The target is structural protein P5, or possibly one domain of it.

Target sequence: MIPRGIRNNNPGNIRHGEKWQGLAKDQKDESFCTFETPEYGIRALCKIIKTYRNKYGLKTVKEIIDRFAPPVENDTKAYINHVANALDIEPTTEFDLNQDNLLILIKSIIKHENGIQPYSNETIIKGINMS

Starting nanobody, numbered sequentially rather than by an antibody scheme: EVQLLESGGGLVQPGGSLRLSCAASGRTISGYSMAWFRQAPGKERELVSEIYTDGGTYYADSVKGRFTISRDNSKNTLYLQMNSLKPEDTAVYYCNAGRISDFDDYDYWGQGTLVTVSS

Modelled complex:
Amino acid sequence: MIPRGIRNNNPGNIRHGEKWQGLAKDQKDESFCTFETPEYGIRALCKIIKTYRNKYGLKTVKEIIDRFAPPVENDTKAYINHVANALDIEPTTEFDLNQDNLLILIKSIIKHENGIQPYSNETIIKGINMS
Amino acid sequence: EVQLLESGGGLVQPGGSLRLSCAASGRTISGYSMAWFRQAPGKERELVSEIYTDGGTYYADSVKGRFTISRDNSKNTLYLQMNSLKPEDTAVYYCNAGRISDFDDYDYWGQGTLVTVSS
């Protein structure tokens, strides 16, 4: 019943391959990282999003989600629309990564990836501030 | 350490094609996300296309359908096939090898190759 990303404390479903702070000692999932706490999983997701903006210049929901969840593996169009609606902007509107926008963005990614968003704002903001 | 060297730029007429190459040395490129960026005079550098470590690809909307990114691991080389070129594609094109990680964050850039699209 508990979604895979929630069980892994990895609500962004970040795949193996990179080194992250807060990875659990015991990696039980073959495809996806397991973090010791949800705050660390959220932190890693936030670092990815910030890097998309700061290095790759990805400034819109469409650009960010196209990079994060490419169409080959995902129904990316529905994903883009879900996130853009949560931010109350068009998919192609540039937006800033301030705390309010990051909170909404991360909550909508978690909801889409897992089917539920079970975390308090406090937990998500802690993950953001750790990034 | 990775060293990246771009080639294949030049002057081409609108509607023409060019193929850019990025030869890597020092390490194999298969362990990196590889990307092409471009920068036109007076503009910010922008991502053109990326090929991920798992083989997935990304294309900016302005080039989708016209450009194709690929890599050849046997030659340790990244490619960008650029078709139906427009004056708006005029820029210096840069090769990038990188990873998003907490501890082994690598970000290697080539020197760039100029593409000019003009009649």
């Amino acid at each position: 019943m508990i979604p895979r990303g929630i069980r892994n404390n990895n609500p962004g479903n970040i795949r193996h391959g990179e080194k992250w702070q807060g990875l659990a000692k015991d990696q039980k999932d073959e495809s996806f990282c397991t973090f010791e706490t949800p705050e660390y999983g959220i932190r890693a997701l936030c670092k990815i999003i910030k890097t998309y903006r700061n290095k790759y210049g990805l400034k819109t929901v469409k650009e960010i989600i196209d990079r994060f969840a490419p169409p080959v593996e995902n129904d990316t169009k529905a994903y883009i629309n879900h996130v853009a609606n949560a931010l109350d902007i068009e998919p192609t509107t540039e937006f800033d990564l301030n705390q309010d926008n990051l909170l909404i963005l991360i909550k909508s990614i978690i909801k889409h990836e897992n089917g539920i968003q079970p975390y308090s704002n406090e937990t998500i903001i802690k993950g953001i501030n750790m990034s | 350490e990775v060293q990246l060297l771009e080639s294949g730029g030049g002057l081409v007429q609108p509607g023409g094609s060019l193929r850019l190459s990025c030869a890597a040395s020092g390490r194999t490129i298969s362990g990196y996300s590889m990307a092409w960026f471009r920068q036109a005079p007076g503009k910010e550098r922008e991502l053109v296309s990326e090929i991920y470590t798992d083989g997935g690809t990304y294309y900016a909307d302005s080039v989708k359908g016209r450009f194709t990114i690929s890599r050849d691991n046997s030659k340790n080389t990244l490619y960008l096939q650029m078709n139906s070129l427009k004056p708006e594609d005029t820029a210096v094109y840069y090769c990038n090898a990188g990873r998003i990680s907490d501890f082994d964050d690598y970000d290697y850039w080539g020197q760039g190759t100029l593409v000019t699209v003009s009649s």

All structures and binding effects described here are computed, not observed in experiments.

## Variant 1: E50S

Glu50, in the binder's CDR2, hydrogen-bonds to target Tyr56 and lies against target Arg67, forming a salt bridge. Put simply, E50S is predicted to make the binder hold less tightly, so the starting design remains the parent, the best design so far. The variant has no reliable pose to inspect, but serine may offer too little surface to engage these two large side chains.

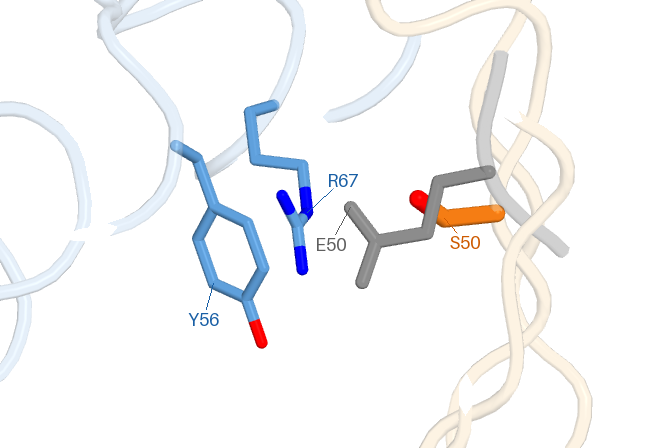
E50S beside target Tyr56 and Arg67, with the old side chain gray, the new one orange and target residues blue. Throughout, dashed lines are the polar contacts of just the one model drawn; the text goes by what most predictions agree on, which may be fewer bonds.

## Variant 2: D104H

Asp104 in CDR3 rests against target Lys19 and pairs with its charge. At first look, D104H seems neutral for predicted binding, and the parent stays. His104 makes no lasting contact, which suggests the salt bridge contributes little. An unfavorable approach between binder Asp54 and target Glu73 also disappears and may offset the loss.

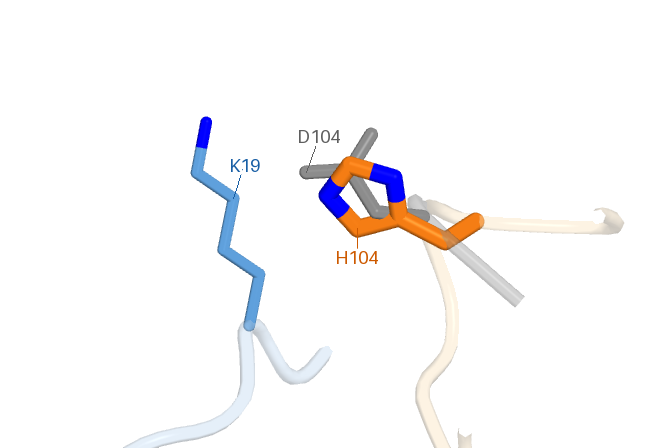
D104H with target Lys19.

## Variant 3: Y52R

The binder's Tyr52, in CDR2, hydrogen-bonds to target Arg67 and lies against both it and Pro70. With Y52R, predicted binding goes up, and this becomes the parent.

Arg52 sits against target Arg67 despite their shared charge. Guanidinium groups can stack, and the binder's Glu50 may ease the repulsion, but the gain could also arise elsewhere. Glu50 now leans on target Tyr56, binder Lys64 pairs with target Asp66, and binder Asp54 no longer crowds target Glu73.

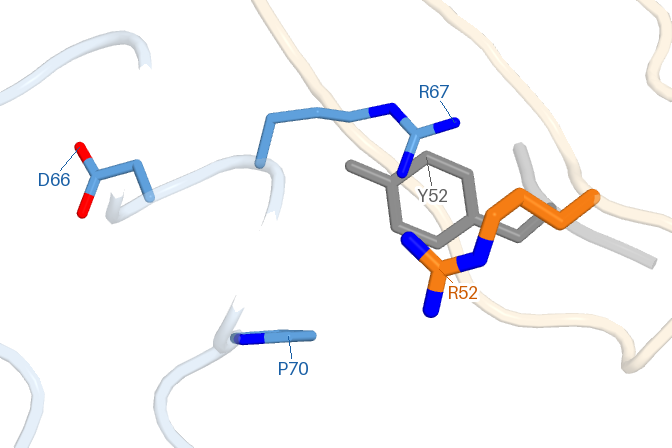
Y52R with target Asp66, Arg67 and Pro70.

## Variant 4: I100W

Ile100 in CDR3 nestles against a largely nonpolar patch formed by target Ile48, Thr51 and Tyr52. Carrying I100W, the binder is predicted to bind worse than the parent, which is kept.

Tryptophan retains those partners and adds target Glu18 and Tyr56. However, binder Arg99 and Ser101 lose Glu18, and Ser101 loses its hydrogen bond to the target's Lys19 backbone. The bulky ring probably fits only by displacing its neighbors.

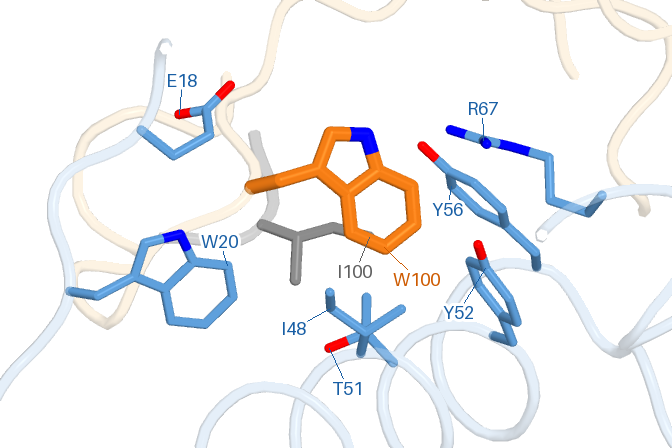
I100W among target Glu18, Ile48, Thr51, Tyr52 and Tyr56.

## Variant 5: D102Q

Asp102 in CDR3 forms salt bridges with target Arg43 and Lys47, lies against Trp20 and Gln21, and hydrogen-bonds to the backbone of Lys19 and Gln21. The D102Q variant is expected to lose a great deal of affinity and is discarded. No dependable pose emerges. Glutamine is longer and neutral, so it likely misses both the geometry and the charge this site needs.

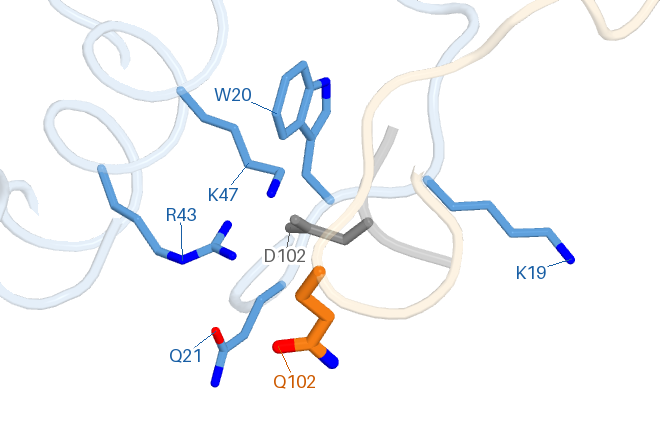
D102Q with target Lys19, Trp20, Gln21, Arg43 and Lys47.

## Variant 6: E50P/D102A/F103Y

In the parent, Glu50 engages target Tyr56 and Arg67, Asp102 holds its polar network, and Phe103 in CDR3 covers target Lys19, Trp20 and Gln21. Modelling E50P/D102A/F103Y suggests far poorer binding, and none of them is kept.

The pose is uncertain and the effects cannot be separated. Losing the charge at 102 could be enough, given D102Q, and proline may also distort the strand at 50.

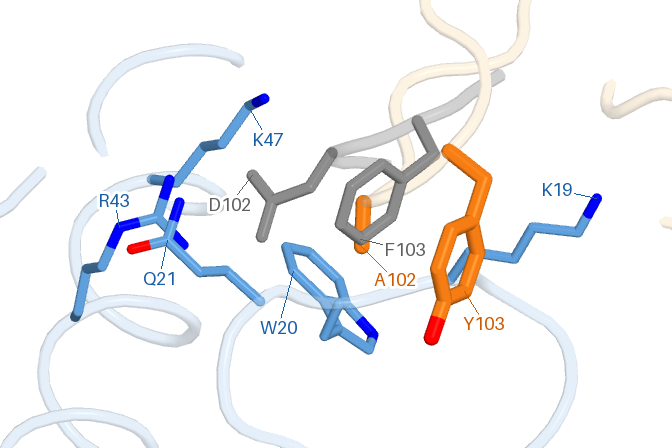
D102A and F103Y, laid onto the parent's pose, with target Lys19, Trp20, Gln21, Arg43 and Lys47.

## Variant 7: I100N

This substitution puts an amide in place of the isoleucine resting on target Ile48, Thr51 and Tyr52. In short, I100N makes the modelled grip much weaker, and the parent stands.

Asn100 abandons the patch, touching target Trp20 and bonding through its backbone to Glu18. Binder Ser101 and Asp104 lose their polar links to target Lys19, and Asp105 its salt bridge to Lys47. A nonpolar side chain here seems to position the whole loop.

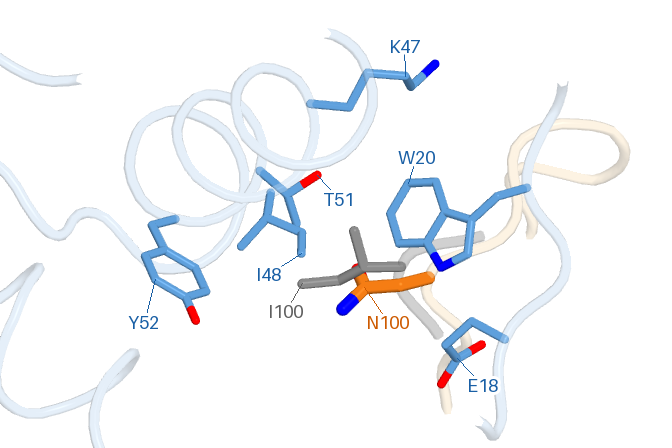
I100N with target Glu18, Trp20, Lys47, Ile48, Thr51 and Tyr52.

## Variant 8: G56H

The binder's Gly56, in CDR2, has no consistent contact with the target. G56H appears to help predicted binding and is carried forward.

The imidazole lies against target Pro70 and Glu73 and hydrogen-bonds to the latter, plausibly helping by reaching unused surface. Binder Arg52 also gains a hydrogen bond to the target's Arg67 backbone, and Arg99 pairs with target Glu18, while Asp105 lets go of target Lys47.

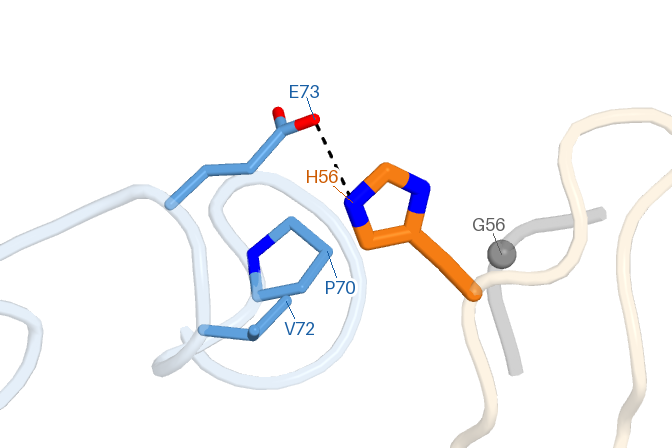
G56H with target Pro70, Val72 and Glu73.

## Variant 9: I100T

Threonine keeps the beta branch of Ile100 but presents a smaller, more polar side chain to target Ile48, Thr51 and Tyr52. With I100T, computed binding is sharply down, and the parent is unchanged.

Thr100 reaches only target Thr51. Binder Arg99 loses its salt bridge to target Glu18, and Ser101 its bond to the Lys19 backbone. The hydroxyl is probably a poor match for this greasy surface.

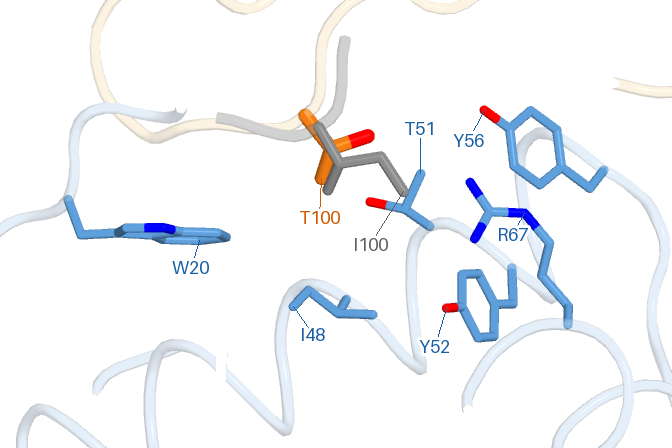
I100T with target Ile48, Thr51 and Tyr52.

## Variant 10: I100V

Valine is one carbon short of the isoleucine that spans target Ile48, Thr51 and Tyr52. Carrying I100V, the binder is expected to bind less well, so Ile100 stays.

Val100 keeps target Ile48 and Thr51 but misses Tyr52, and binder Arg99 again loses its pairing with Glu18. The penalty is milder than for the similarly shaped threonine, suggesting that nonpolar character matters most and size refines the fit.

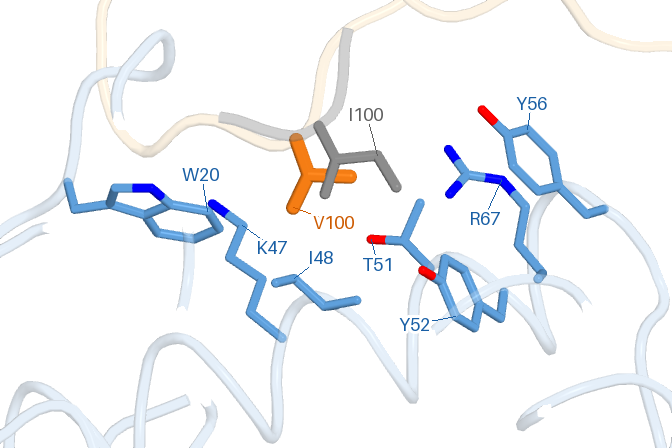
I100V with target Ile48, Thr51 and Tyr52.

## Variant 11: E50T

Glu50 still hydrogen-bonds to target Tyr56 and forms a salt bridge with Arg67. The E50T variant is predicted to roughly keep the parent's affinity and is not adopted.

Thr50 touches both residues and hydrogen-bonds to Arg67, as binder Ser33 now does too. Binder Arg52 gains a bond to the target's Phe68 backbone, while several contacts go, including the salt bridge from binder Glu44 to target Lys59. Charge at 50 therefore looks dispensable. Threonine's methyl may supply packing that serine lacked, although serine was tried in a different parent.

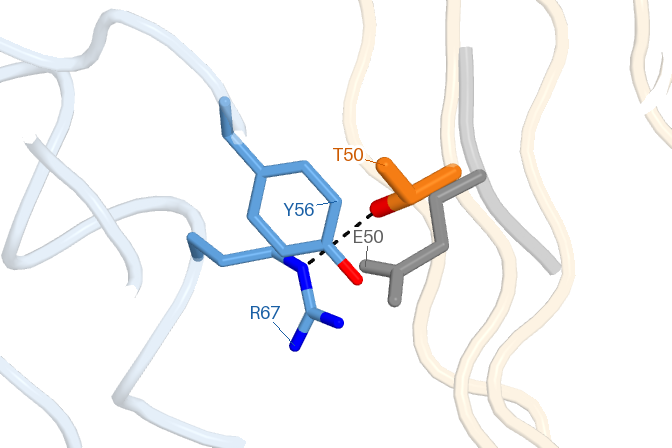
E50T with target Tyr56 and Arg67.

## Variant 12: H56S

The binder's His56 rests on target Pro70 and Glu73, hydrogen-bonding to the glutamate. The calculation for H56S suggests poorer binding, and histidine is retained. Ser56, like the original glycine, holds no stable contact, and binder Arg99 loses its salt bridge to target Glu18. Position 56 apparently needs reach as well as a polar group.

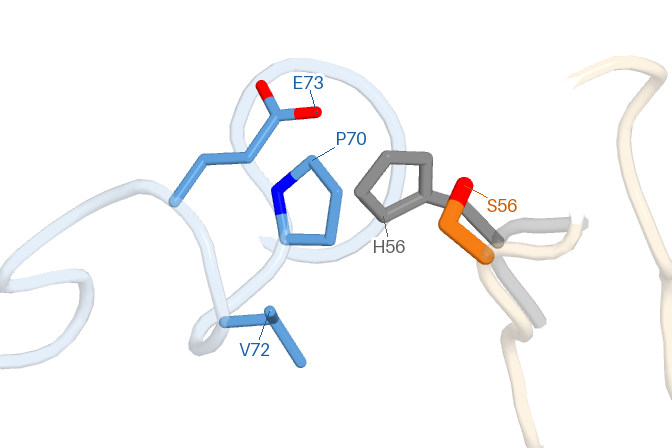
H56S with target Pro70, Val72 and Glu73.

## Variant 13: D102F

Here an aromatic ring replaces the carboxylate that links target Arg43, Lys47 and the Gln21 backbone. Simply put, D102F is predicted to loosen binding severely, and it is dropped. The variant cannot be placed with confidence. Every variant lacking Asp102 has behaved this way, consistent with a site that needs a compact negative group.

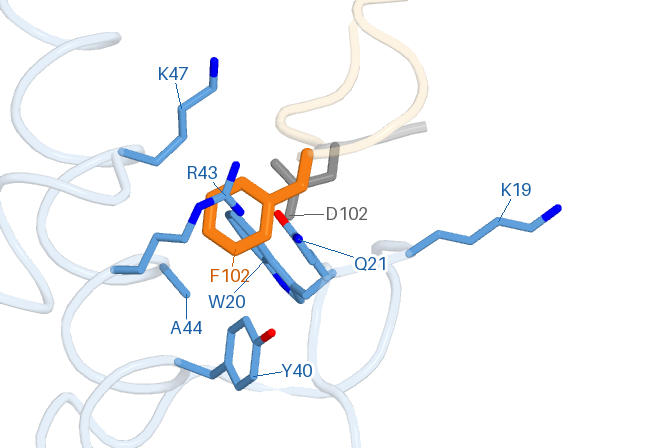
D102F with target Lys19, Trp20, Gln21, Arg43 and Lys47.

## Variant 14: N96H

Asn96, at the base of CDR3, hydrogen-bonds to target Lys55. N96H looks helpful to predicted binding and enters the parent.

His96 instead lies against target Tyr56, which binder Ile100 now touches as well. Enclosing that ring seems to outweigh the lost hydrogen bonds, which also include those from binder Glu50 to target Tyr56 and from binder His56 to target Glu73.

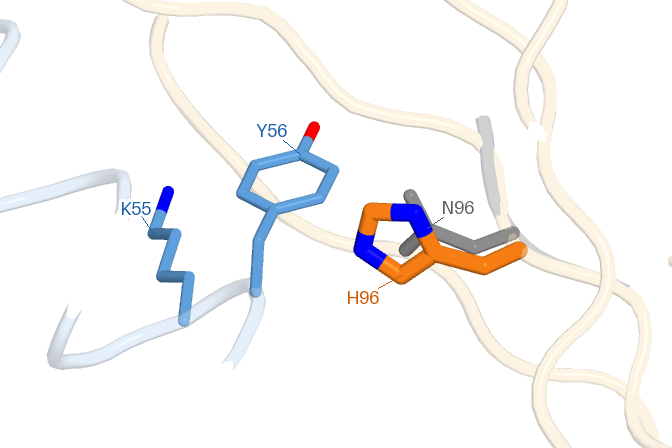
N96H with target Lys55 and Tyr56.

## Variant 15: I29V/S33N/S101G

In CDR1, Ile29 has no regular target contact and Ser33 only grazes target Tyr56 and Arg67. Ser101 in CDR3 touches target Glu18 and hydrogen-bonds to the Lys19 backbone and, through its own backbone, to Lys47. With I29V/S33N/S101G, predicted binding rises, and all three are carried forward.

Val29 stays out of contact and Asn33 remains marginal. The Gly101 backbone bonds to target Glu18, which binder Phe103 now also reaches, while Ile100 loses target Tyr56 and Asp102 no longer rests on Gln21. Glycine may let the loop settle differently, but no single substitution can be credited.

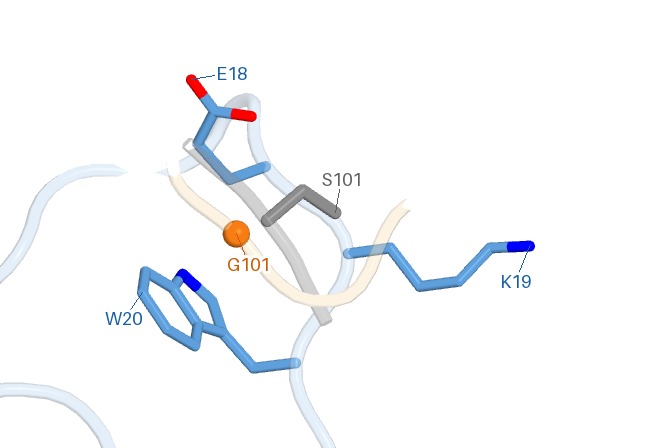
S101G with target Glu18, Lys19 and Trp20.

## Variant 16: M34L/G98L/Y106D

Met34 in CDR1 and Tyr106 in CDR3 make no persistent target contacts, while Gly98 in CDR3 just brushes target Tyr56. Carrying M34L/G98L/Y106D, the binder is modelled to bind better and becomes the parent.

Only Leu98 engages the target, lying against Lys55 and Tyr56. Binder Glu50 regains its hydrogen bond and packing with Tyr56, although the backbones of Arg99 and Gly101 lose their bonds to target Lys55 and Glu18. Filling the space beside Tyr56 is an attractive explanation, but G98L was not tested alone.

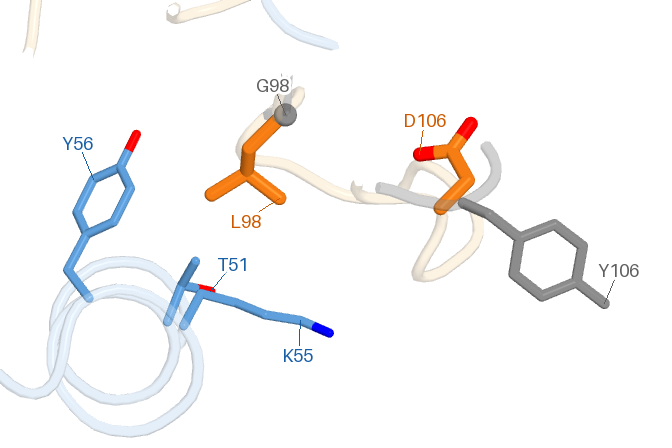
G98L and Y106D, with target Thr51, Lys55 and Tyr56.

## Variant 17: N33K/R52K/D107N

Asn33 skims target Tyr56 and Arg67. Arg52 lies on target Arg67 and Pro70 and bonds to the Arg67 backbone, and Asp107 in CDR3 forms a salt bridge with target Lys55. The N33K/R52K/D107N variant is expected to lose much of its affinity, so the parent is retained.

There is no trustworthy pose. Together the substitutions add positive charge and remove negative charge opposite a basic surface, a plausible cause, though their individual shares are unknown.

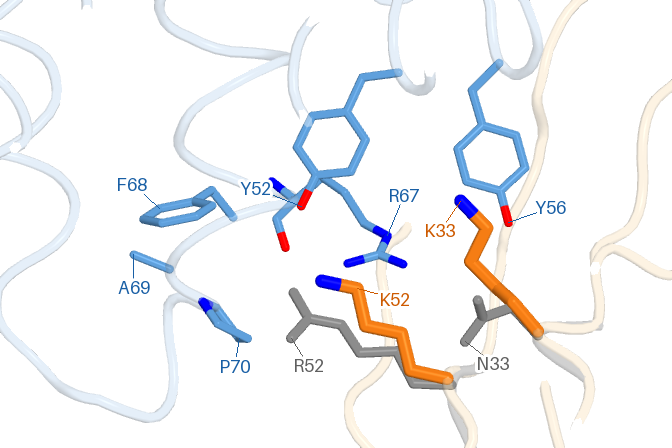
R52K and N33K, laid onto the parent's pose, with target Tyr56, Arg67 and Pro70.

## Variant 18: G101V

Gly101 now makes only glancing contact with target Lys19, Trp20 and Lys47. Modelling G101V points to much poorer binding, and glycine stays.

Val101 itself hardly engages the target, but neighboring Asp102 loses its backbone bond to target Lys19 and its salt bridge to Lys47. Binder Arg52 also slips off target Pro70. A branched side chain probably distorts a turn that accommodates serine or glycine.

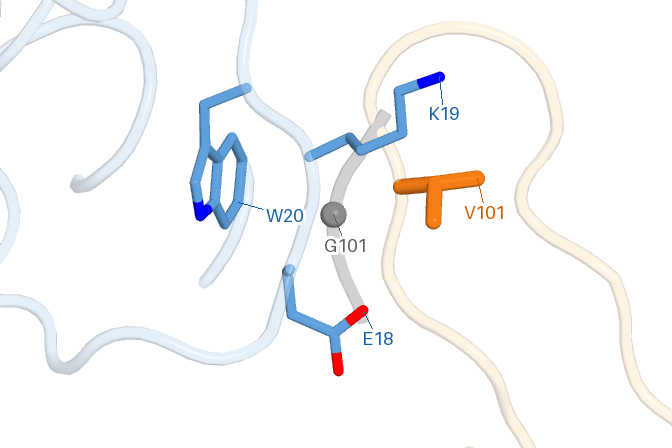
G101V with target Glu18, Lys19 and Trp20.

## What the predictions favor

The best design is variant 16, which carries I29V/S33N/M34L/Y52R/G56H/N96H/G98L/S101G/Y106D. It has a confidently modelled interface and is predicted to bind far better than the starting nanobody.

Final sequence: EVQLLESGGGLVQPGGSLRLSCAASGRTVSGYNLAWFRQAPGKERELVSEIRTDGHTYYADSVKGRFTISRDNSKNTLYLQMNSLKPEDTAVYYCHALRIGDFDDDDYWGQGTLVTVSS

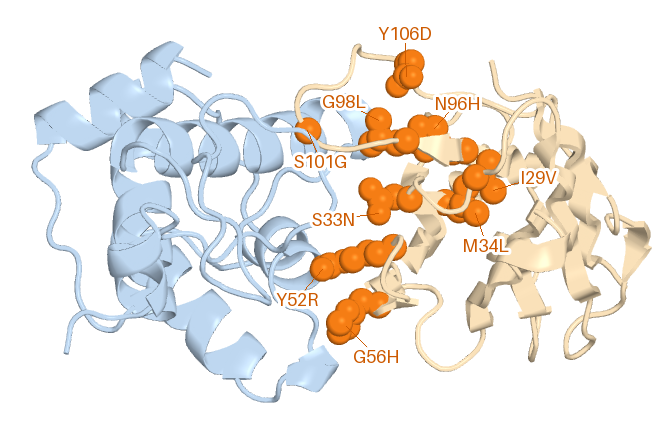
The final complex, with the target pale blue, the binder pale orange and side chains that differ from the start as orange spheres.

In CDR3, the predictions favor aspartate at 102, pairing with target Arg43 and Lys47 and bonding to the backbone at Lys19 and Gln21. Position 101 does best small. At 100, isoleucine beats larger, smaller and polar alternatives, even though its only firm partner in the final model is target Thr51.

Target Tyr56 appears to reward enclosure by rings and nonpolar side chains, supplied by binder Phe37, Leu47, His96 and Leu98, with Asp107 pairing with neighboring target Lys55. In CDR2, the models favor glutamate or threonine at 50 facing target Tyr56 and Arg67, arginine at 52 along Arg67, and histidine at 56 reaching Pro70. The salt bridge at binder position 104 seems optional.

The predictions argue against removing the carboxylate at 102, putting valine at 101 or a polar residue at 100, and shrinking 50 or 56 to serine. Less certainly, they also disfavor a combined shift toward positive charge opposite target Lys55 and Arg67.